# Nanobody designs against a Lingula unguis SH3 domain-binding glutamic acid-rich-like protein

The target is SH3 domain-binding glutamic acid-rich-like protein isoform X1 from Lingula unguis.

Target sequence: MVIKLYMSSLSGSTEIKKKQSKIKDLLESLKIEFEEIDISDHRNEKQKEFMRNNSKGKKEGETPIAPQLFNDDKYLGDYDAFLDATENEQIYEFFQLQSPKKDKKSEEVITNKNGDVEEEEKTDKEKEQDSTSVEDEIKSED

Starting nanobody, numbered sequentially along the chain: DVQLVESGGGLVQPGGSLRLSCAASESIYDFLFMAWYRQGPGEQRELVAVIFNGGSAIYADSVKGRFTISRDNAKNMVYLLMSNLRPEDTAVYYCNRASSAPWGQGTQVTVSS

Co-folded model of the target and the binder:
């Protein structure tokens, strides 16, 4: 079971290069093993065709373009699907991996700024009691 | 290049708590995620927690339930609230926008009885 990132190192698009880097950065930071497959490398002609034949385009009839993500030969999605997974706390599900053991809050995502996330819904296990003044520590500057 | 300054470390007894801060020189909103890492003596740097722009978070198994990552985009700050600290949490802690980006000096956390 190997995560595969189909990418193009010679893309002229800054947008595509940024998307590829963001995926790689997250995979490396999470220590998710993956294989990079550079479809601009002529030695990967078969892999390029596999990506094109097994990925979904943005519109009917469009040729899929890098980046594309697979688990072995199973299509996972493109950058937009990946980004959606990050926004919905579904990264390990998206990659079809076992998630780390953590408590999931399946309730509506708190749209707070980062500084008060635990005080409104559940205090982080901070031992800091949720005295009403506790928010000062997070916003002690302004 | 974004400059990141970690602070808030110190010496604490097992079971204690600390809150680490990471100040960024420019907006962190444009990054896909921010993260905390740590490096213990003689060890490789390892991921502790990730926070995405939308607020969702991922934690290493070793800190799940004890640590909380958060961010304040208006102040360009990322935090790590550490509770129920253990001696194995002793390390230099770093924040970063990606493991391949330049590292700051970090902040030392020492958990010792």
């Amino acid at each position: 079971m190997v995560i595969k990132l189909y990418m193009s190192s010679l893309s002229g698009s800054t947008e595509i290069k940024k998307k590829q880097s963001k995926i790689k950065d997250l995979l490396e930071s999470l220590k998710i093993e993956f294989e990079e497959i550079d479809i601009s490398d002529h030695r990967n002609e078969k892999q390029k065709e596999f990506m094109r034949n097994n990925s979904k385009g943005k519109k009917e009839g469009e040729t899929p373009i890098a980046p594309q993500l697979f688990n072995d030969d199973k299509y996972l999605g493109d950058y937009d699907a990946f980004l959606d997974a990050t926004e919905n706390e579904q990264i390990y599900e998206f990659f079809q991996l076992q998630s780390p053991k953590k408590d999931k809050k399946s309730e509506e995502v708190i749209t707070n700024k980062n500084g008060d996330v635990e005080e409104e819904e559940k205090t982080d296990k901070e031992k800091e009691q949720d005295s009403t003044s506790v928010e000062d520590e997070i916003k002690s500057e302004d | 290049d974004v400059q990141l300054v970690e602070s808030g470390g110190g010496l604490v007894q097992p079971g204690g708590s600390l809150r680490l801060s990471c100040a960024a020189s420019e907006s962190i909103y444009d990054f896909l995620f921010m993260a905390w890492y740590r490096q213990g003596p003689g060890e490789q740097r390892e991921l502790v927690a990730v926070i995405f722009n939308g607020g969702s978070a991922i934690y290493a198994d070793s800190v799940k339930g004890r640590f909380t990552i958060s961010r304040d985009n208006a102040k360009n700050m990322v935090y790590l609230l550490m509770s129920n600290l253990r001696p194995e949490d002793t390390a230099v802690y770093y924040c970063n926008r990606a493991s391949s980006a330049p590292w700051g000096q970090g902040t030392q956390v020492t958990v010792s009885s």

Every structure and effect reported here comes from computational prediction, not measurement.

## A57W/I58F

The first design changes two CDR2 residues: A57, which grazes target E89, and I58, which rests against target L30 and I91. The variant is predicted to associate far less readily than the starting design, which remains the template. No reliable pose emerges. Two added aromatics may crowd this edge, but their effects cannot be separated.

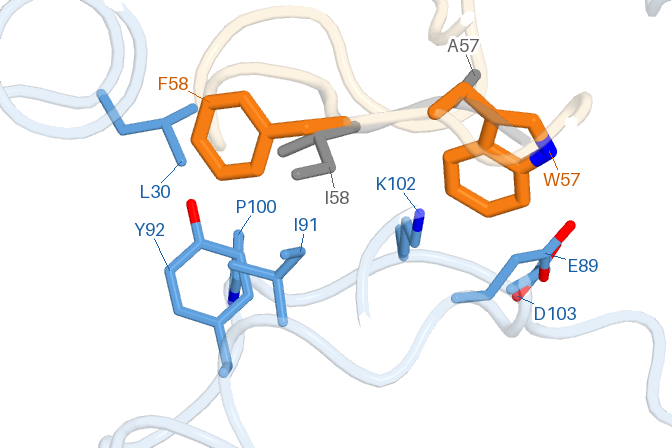
A57W/I58F overlaid on the earlier pose near target L30, E89 and I91, with old side chains gray, new ones orange and target residues blue. In every panel, a dashed line is a polar contact in that particular model; the description keeps to bonds found in a majority of the models.

## F33W

In CDR1, F33 lies against D25, L26 and S29 of a target helix. Tryptophan brings a large decrease in predicted binding, and the template stands. The model cannot place the binder with confidence, suggesting that the larger indole fits poorly where the phenyl ring sits.

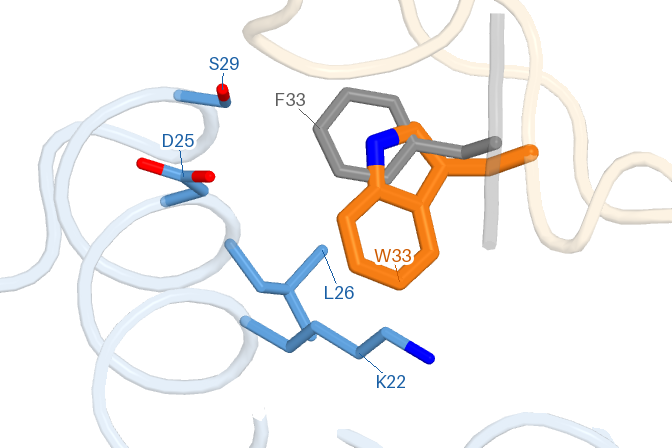
F33W beside target K22, D25, L26 and S29.

## N53S/I58L

In CDR2, N53 has no consistent partner, while I58 touches target L30 and I91. The pair is predicted to stabilize binding, and this design becomes the template.

S53 also lacks a partner, and L58 only brushes L30 and I91. The pose shifts, bringing binder S99 against target S29 and parting binder K64 from target K102. The benefit may come from this reseating, though neither change is tested alone.

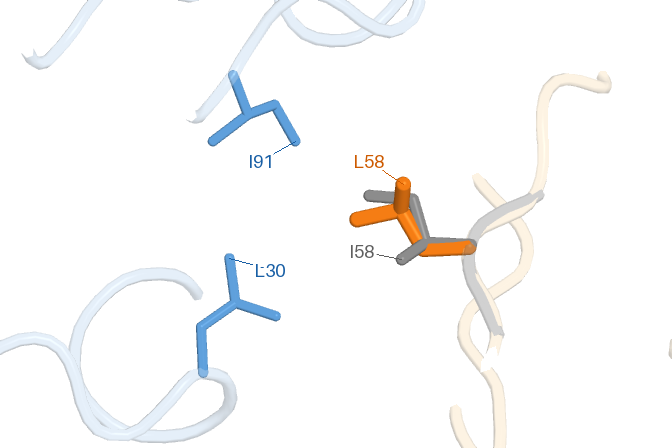
I58L near target L30 and I91, with the old binder overlaid on the new pose.

## F52Q/A57R

In CDR2, F52 contacts target L26, T86 and I91, and A57 skims target E89. The changes are predicted to be very harmful to binding and are dropped. No dependable pose forms. Glutamine probably covers this largely nonpolar patch poorly, although the arginine may also contribute.

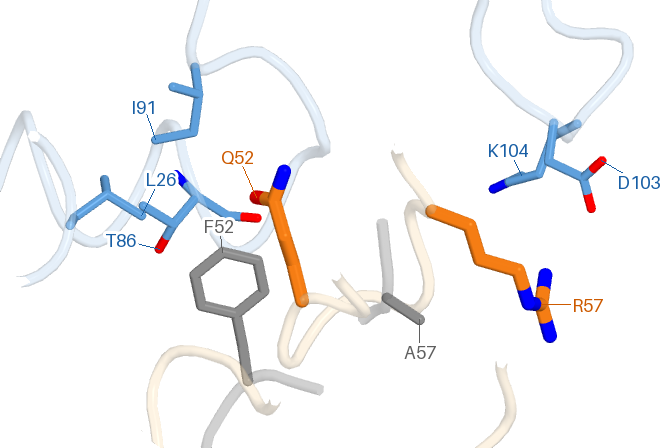
F52Q/A57R with target L26, T86, I91, D103 and K104.

## F33W/A57L

Binder F33 still sits on target D25, L26 and S29, and A57 is just within reach of target E89. With both enlarged, predicted affinity falls sharply, so the template is unchanged. The placement is again uncertain. F33W behaves this way alone on the starting design, so little can be concluded about leucine at 57.

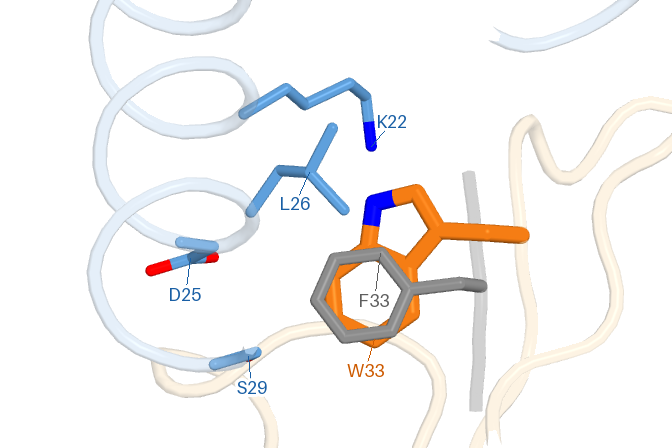
F33W next to target K22, D25, L26 and S29.

## S56Y

S56 in CDR2 hydrogen-bonds to the backbone of target T86 and touches target E89. Should the binder carry tyrosine here, its affinity is expected to drop steeply, so serine stays.

Y56 keeps the E89 contact but loses the hydrogen bond. In the shifted pose, binder L32 reaches target T86 and binder S99 leaves target S29. Tyrosine's hydroxyl probably lies too far out to serve the same backbone partner.

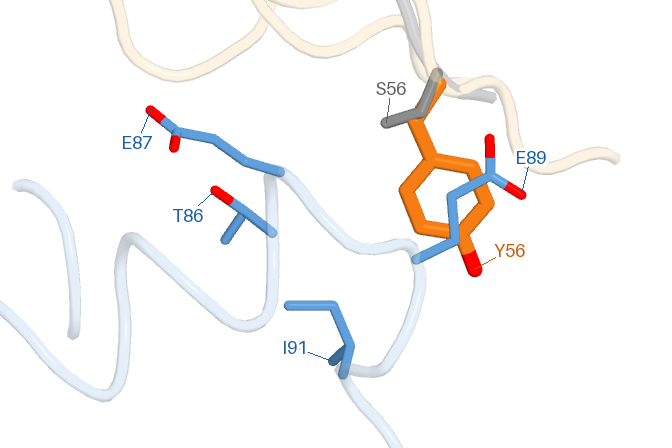
S56Y among target T86, E87, E89 and I91.

## F33W/V50M

This design changes F33, which covers target D25, L26 and S29, and CDR2 residue V50, which lightly touches target L30. It is modelled to associate much less readily than the template and is set aside.

W33 keeps its neighbors and hydrogen-bonds to D25, while M50 reaches L26 and L30. Binder S99 gains hydrogen bonds to target D25 and E28. However, the shifted binder loses hydrogen bonds from its D30 backbone to target K22 and from Y37 to target S29, along with the salt bridge from R97 to target D25. The added bulk seems to win local contacts by displacing more useful ones.

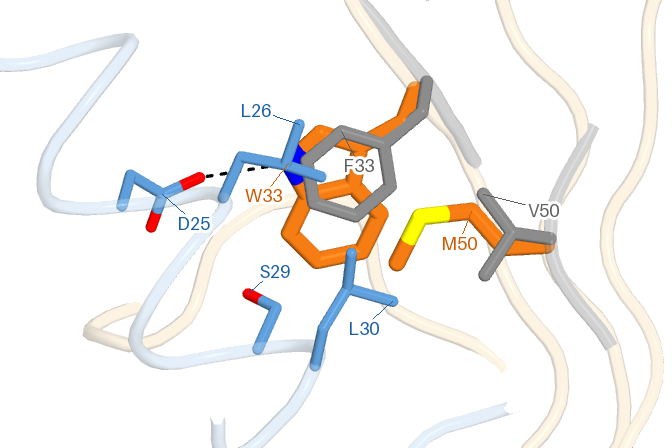
F33W/V50M against target D25, L26, S29 and L30, with the old binder overlaid on the new pose.

## A57T

A57 in CDR2 makes only glancing contact with E89, in a target loop. Threonine gives an increase in predicted binding and joins the template. T57 touches E89 just as lightly, so the contacts do not explain the gain. A β-branched residue might help hold this part of CDR2 in an extended shape.

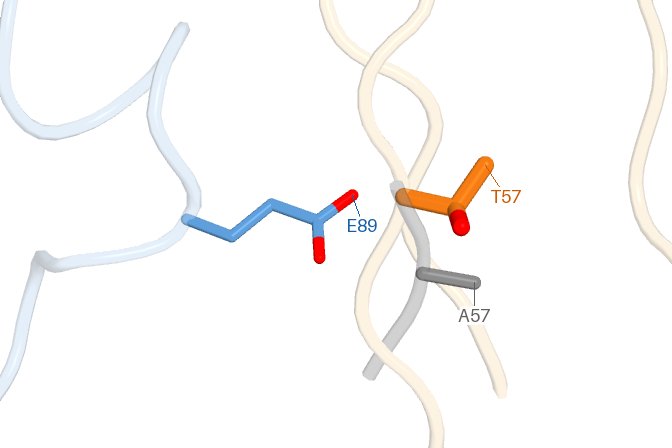
A57T beside target E89.

## F52M

Binder F52 spans target L26, T86 and I91. Methionine is predicted to be strongly destabilizing for binding, and phenylalanine is retained. The pose moves, and M52 keeps only T86. Hydrophobicity alone appears insufficient: a broad, rigid ring probably bridges these residues in a way a flexible chain cannot.

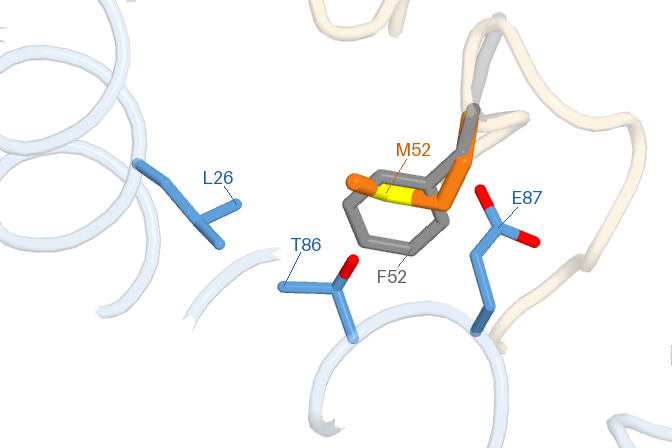
F52M near target L26, T86 and E87, with the old binder overlaid on the new pose.

## G55S/S99N

G55 in CDR2 grazes target E87, while S99 in CDR3 touches target S29 and hydrogen-bonds to it through the binder backbone. The pair is harmful to predicted binding and is not kept.

N99 preserves both interactions, but S55 has no steady partner, and the backbone of binder G54 loses its hydrogen bond to E87. Replacing glycine may alter the CDR2 turn, although asparagine's share is unknown.

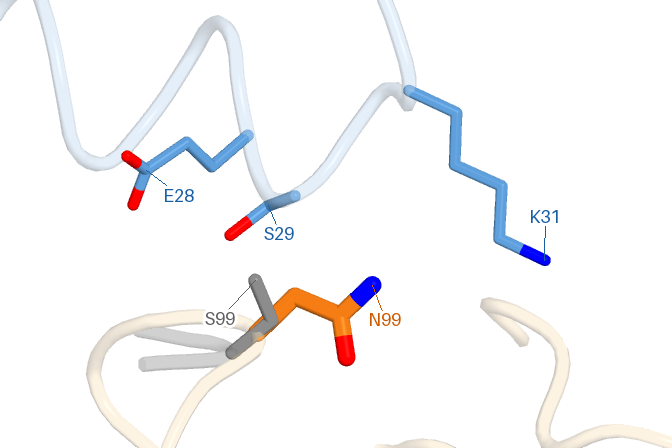
S99N with target E28, S29 and K31.

## G54L

G54 in CDR2 forms a backbone hydrogen bond to target E87. With leucine, predicted affinity stays about where it was, and the template keeps glycine. L54 trades the hydrogen bond for packing against E87, and the shifted pose loses the bond from binder D30 to target K22. Gains and losses appear to cancel.

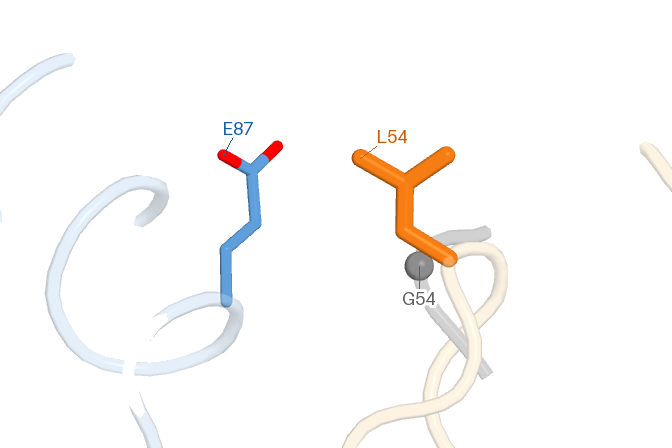
G54L beside target E87.

## L32F/S99T

L32 in CDR1 contacts target K22 and F82, and S99 in CDR3 touches target S29 and bonds to it through the binder backbone. Should the binder carry both changes, its affinity is expected to rise, making this the new template.

F32 extends its contacts to target L83, while T99 still touches S29 without the hydrogen bond. The pose shifts, seating binder L58 against target I91 and breaking the backbone bonds from binder D30 and G54 to target K22 and E87. Better nonpolar packing plausibly outweighs those losses, though neither change can be credited alone.

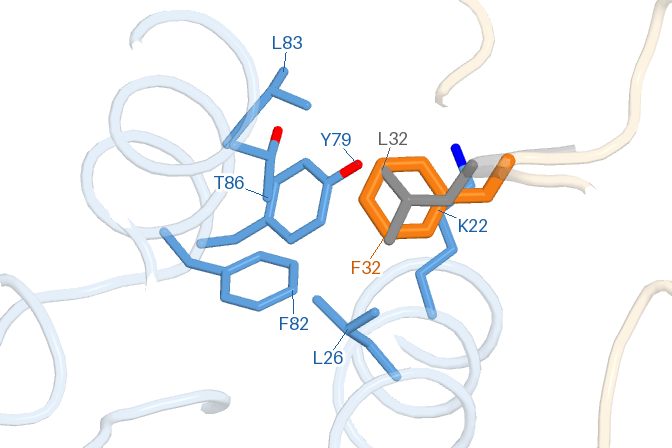
L32F among target K22, L26, F82, L83 and T86.

## F32H/F52Y

Binder F32 rests on target K22, F82 and L83, and F52 on target L26, T86 and I91. The variant is predicted to associate far less readily than the template and is discarded. No trustworthy pose results. Both changes put polar atoms on rings facing largely nonpolar surface, so either could carry a desolvation cost.

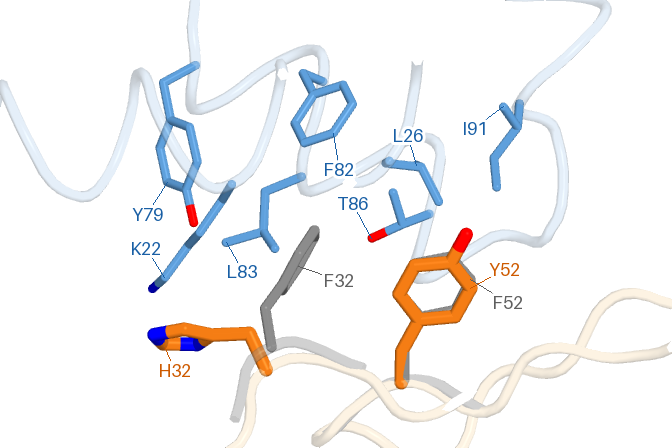
F32H/F52Y overlaid on the earlier pose near target K22, L26, F82, L83, T86 and I91.

## T57V/L58F

In the template, the backbone of T57 now hydrogen-bonds to target E89, and L58 lies against target L30 and I91. Predicted binding decreases with the pair, and the template holds.

V57 keeps the backbone bond. As the pose shifts, F58 retains L30 but exchanges I91 for target Y92. The ring may fit less well than leucine, or the threonine hydroxyl may be missed.

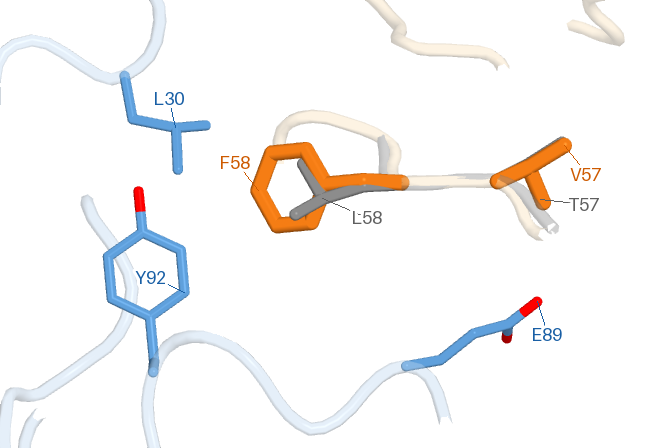
T57V/L58F near target L30, E89 and Y92, with the old binder overlaid on the new pose.

## F32W/S100H

Binder F32 contacts target K22, F82 and L83, while S100 in CDR3 skims target D25. The combination is predicted to destabilize binding and is not carried forward.

W32 adds target L26 and T86 to its contacts, and H100 hydrogen-bonds to D25. These extra contacts do not account for the decline, though the accompanying pose shift hints at a poorer overall fit.

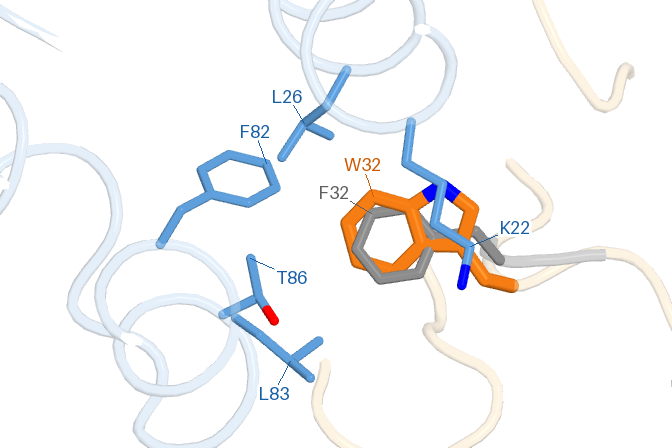
F32W with target K22, L26, F82, L83 and T86, the old binder overlaid on the new pose.

## F32W/S56N

Here the change at F32, on target K22, F82 and L83, is paired with one at S56, which bonds to the backbone of target T86 and touches target E87 and E89. The pair is predicted to be very harmful, and neither change is kept.

W32 again spreads to L26 and T86. N56 keeps the hydrogen bond but leaves E87 and E89. The shifted pose also separates binder F52 from target I91 and breaks the bond from binder T57 to E89. The drop exceeds that with F32W/S100H, suggesting that asparagine unsettles CDR2.

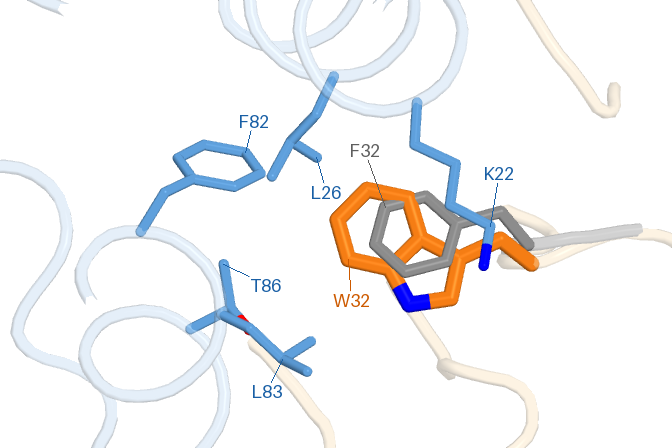
F32W against target K22, L26, F82, L83 and T86, with the old binder overlaid on the new pose.

## T57R/A98D

Binder T57 bonds through its backbone to target E89, and A98 in CDR3 sits against target D25. With these changes, predicted affinity falls a long way, leaving the template in place.

R57 keeps the backbone bond, but D98 puts a negative charge close to D25. The pose shifts and binder L58 loses target I91. Repulsion between the carboxylates is a likely cause, although arginine is not tested alone.

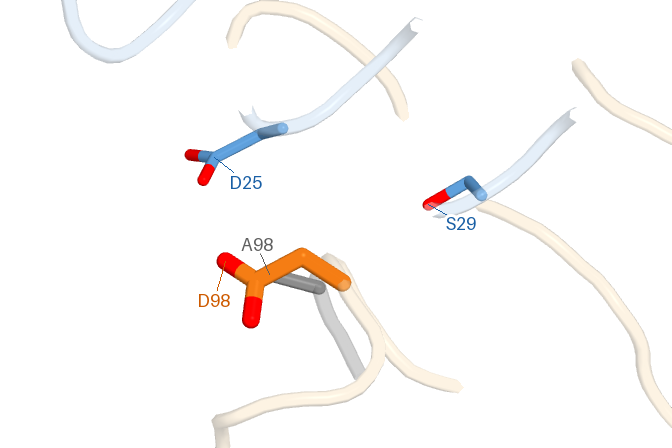
A98D near target D25 and S29, with the old binder overlaid on the new pose.

## S56T/T99K

Binder S56 bonds to the backbone of target T86 and touches target E87 and E89, while T99 rests on target S29. Should the binder carry this pair, its affinity is expected to fall greatly, so the template is retained. The model finds no convincing pose. Threonine's methyl could crowd position 56, or lysine could be too long for the contact with S29.

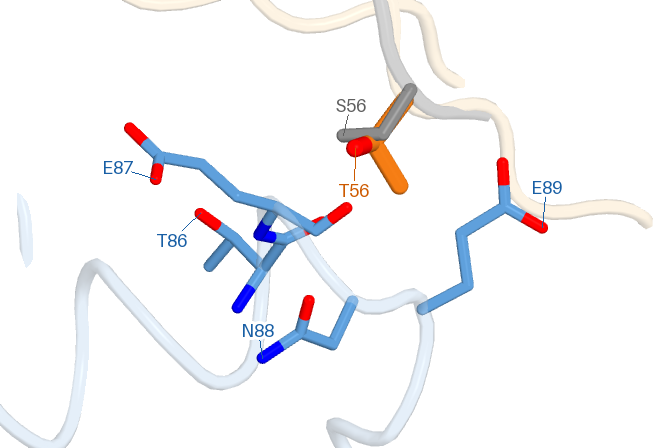
S56T overlaid on the earlier pose beside target T86, E87, N88 and E89.

## The best design and what the target favors

The best design carries L32F/N53S/A57T/I58L/S99T. It has a confidently modelled interface and is predicted to bind far better than the starting nanobody.

Final sequence: DVQLVESGGGLVQPGGSLRLSCAASESIYDFFFMAWYRQGPGEQRELVAVIFSGGSTLYADSVKGRFTISRDNAKNMVYLLMSNLRPEDTAVYYCNRATSAPWGQGTQVTVSS

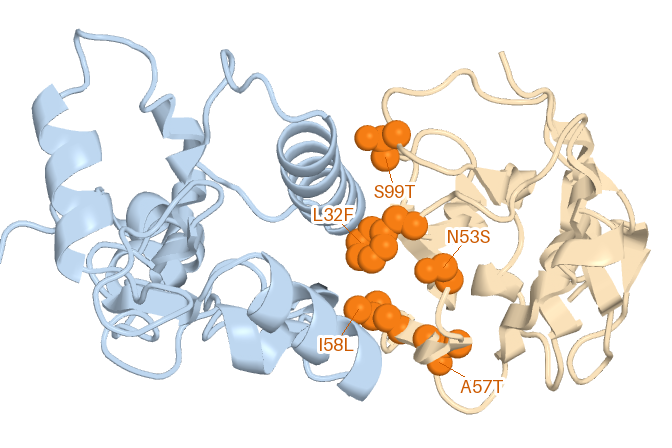
The final complex, with the target pale blue, the binder pale orange and side chains that differ from the start as orange spheres.

The predictions favor nonpolar side chains of closely matched size on the target's helices. Phenylalanine suits binder position 32 against K22, F82 and L83, position 33 against D25, L26 and S29, and position 52 across L26, T86 and I91. Leucine at 58 covers target L30 and I91.

Around this core, they favor small residues: serine at 56 to bond with the backbone of target T86, threonine at 57 beside target E89, alanine at 98 against target D25, and threonine at 99 against target S29. Framework Y37 and the backbone of R45 add hydrogen bonds to target S29 and K31, though neither position is varied.

The clearest changes to avoid, each tested alone, are tryptophan at 33, methionine at 52 and tyrosine at 56. Paired changes also argue against tryptophan at 32, polar replacements at 32 or 52, phenylalanine at 58, other enlargements of S56, and an acidic residue facing target D25. On this surface, extra contacts do not by themselves improve predicted binding.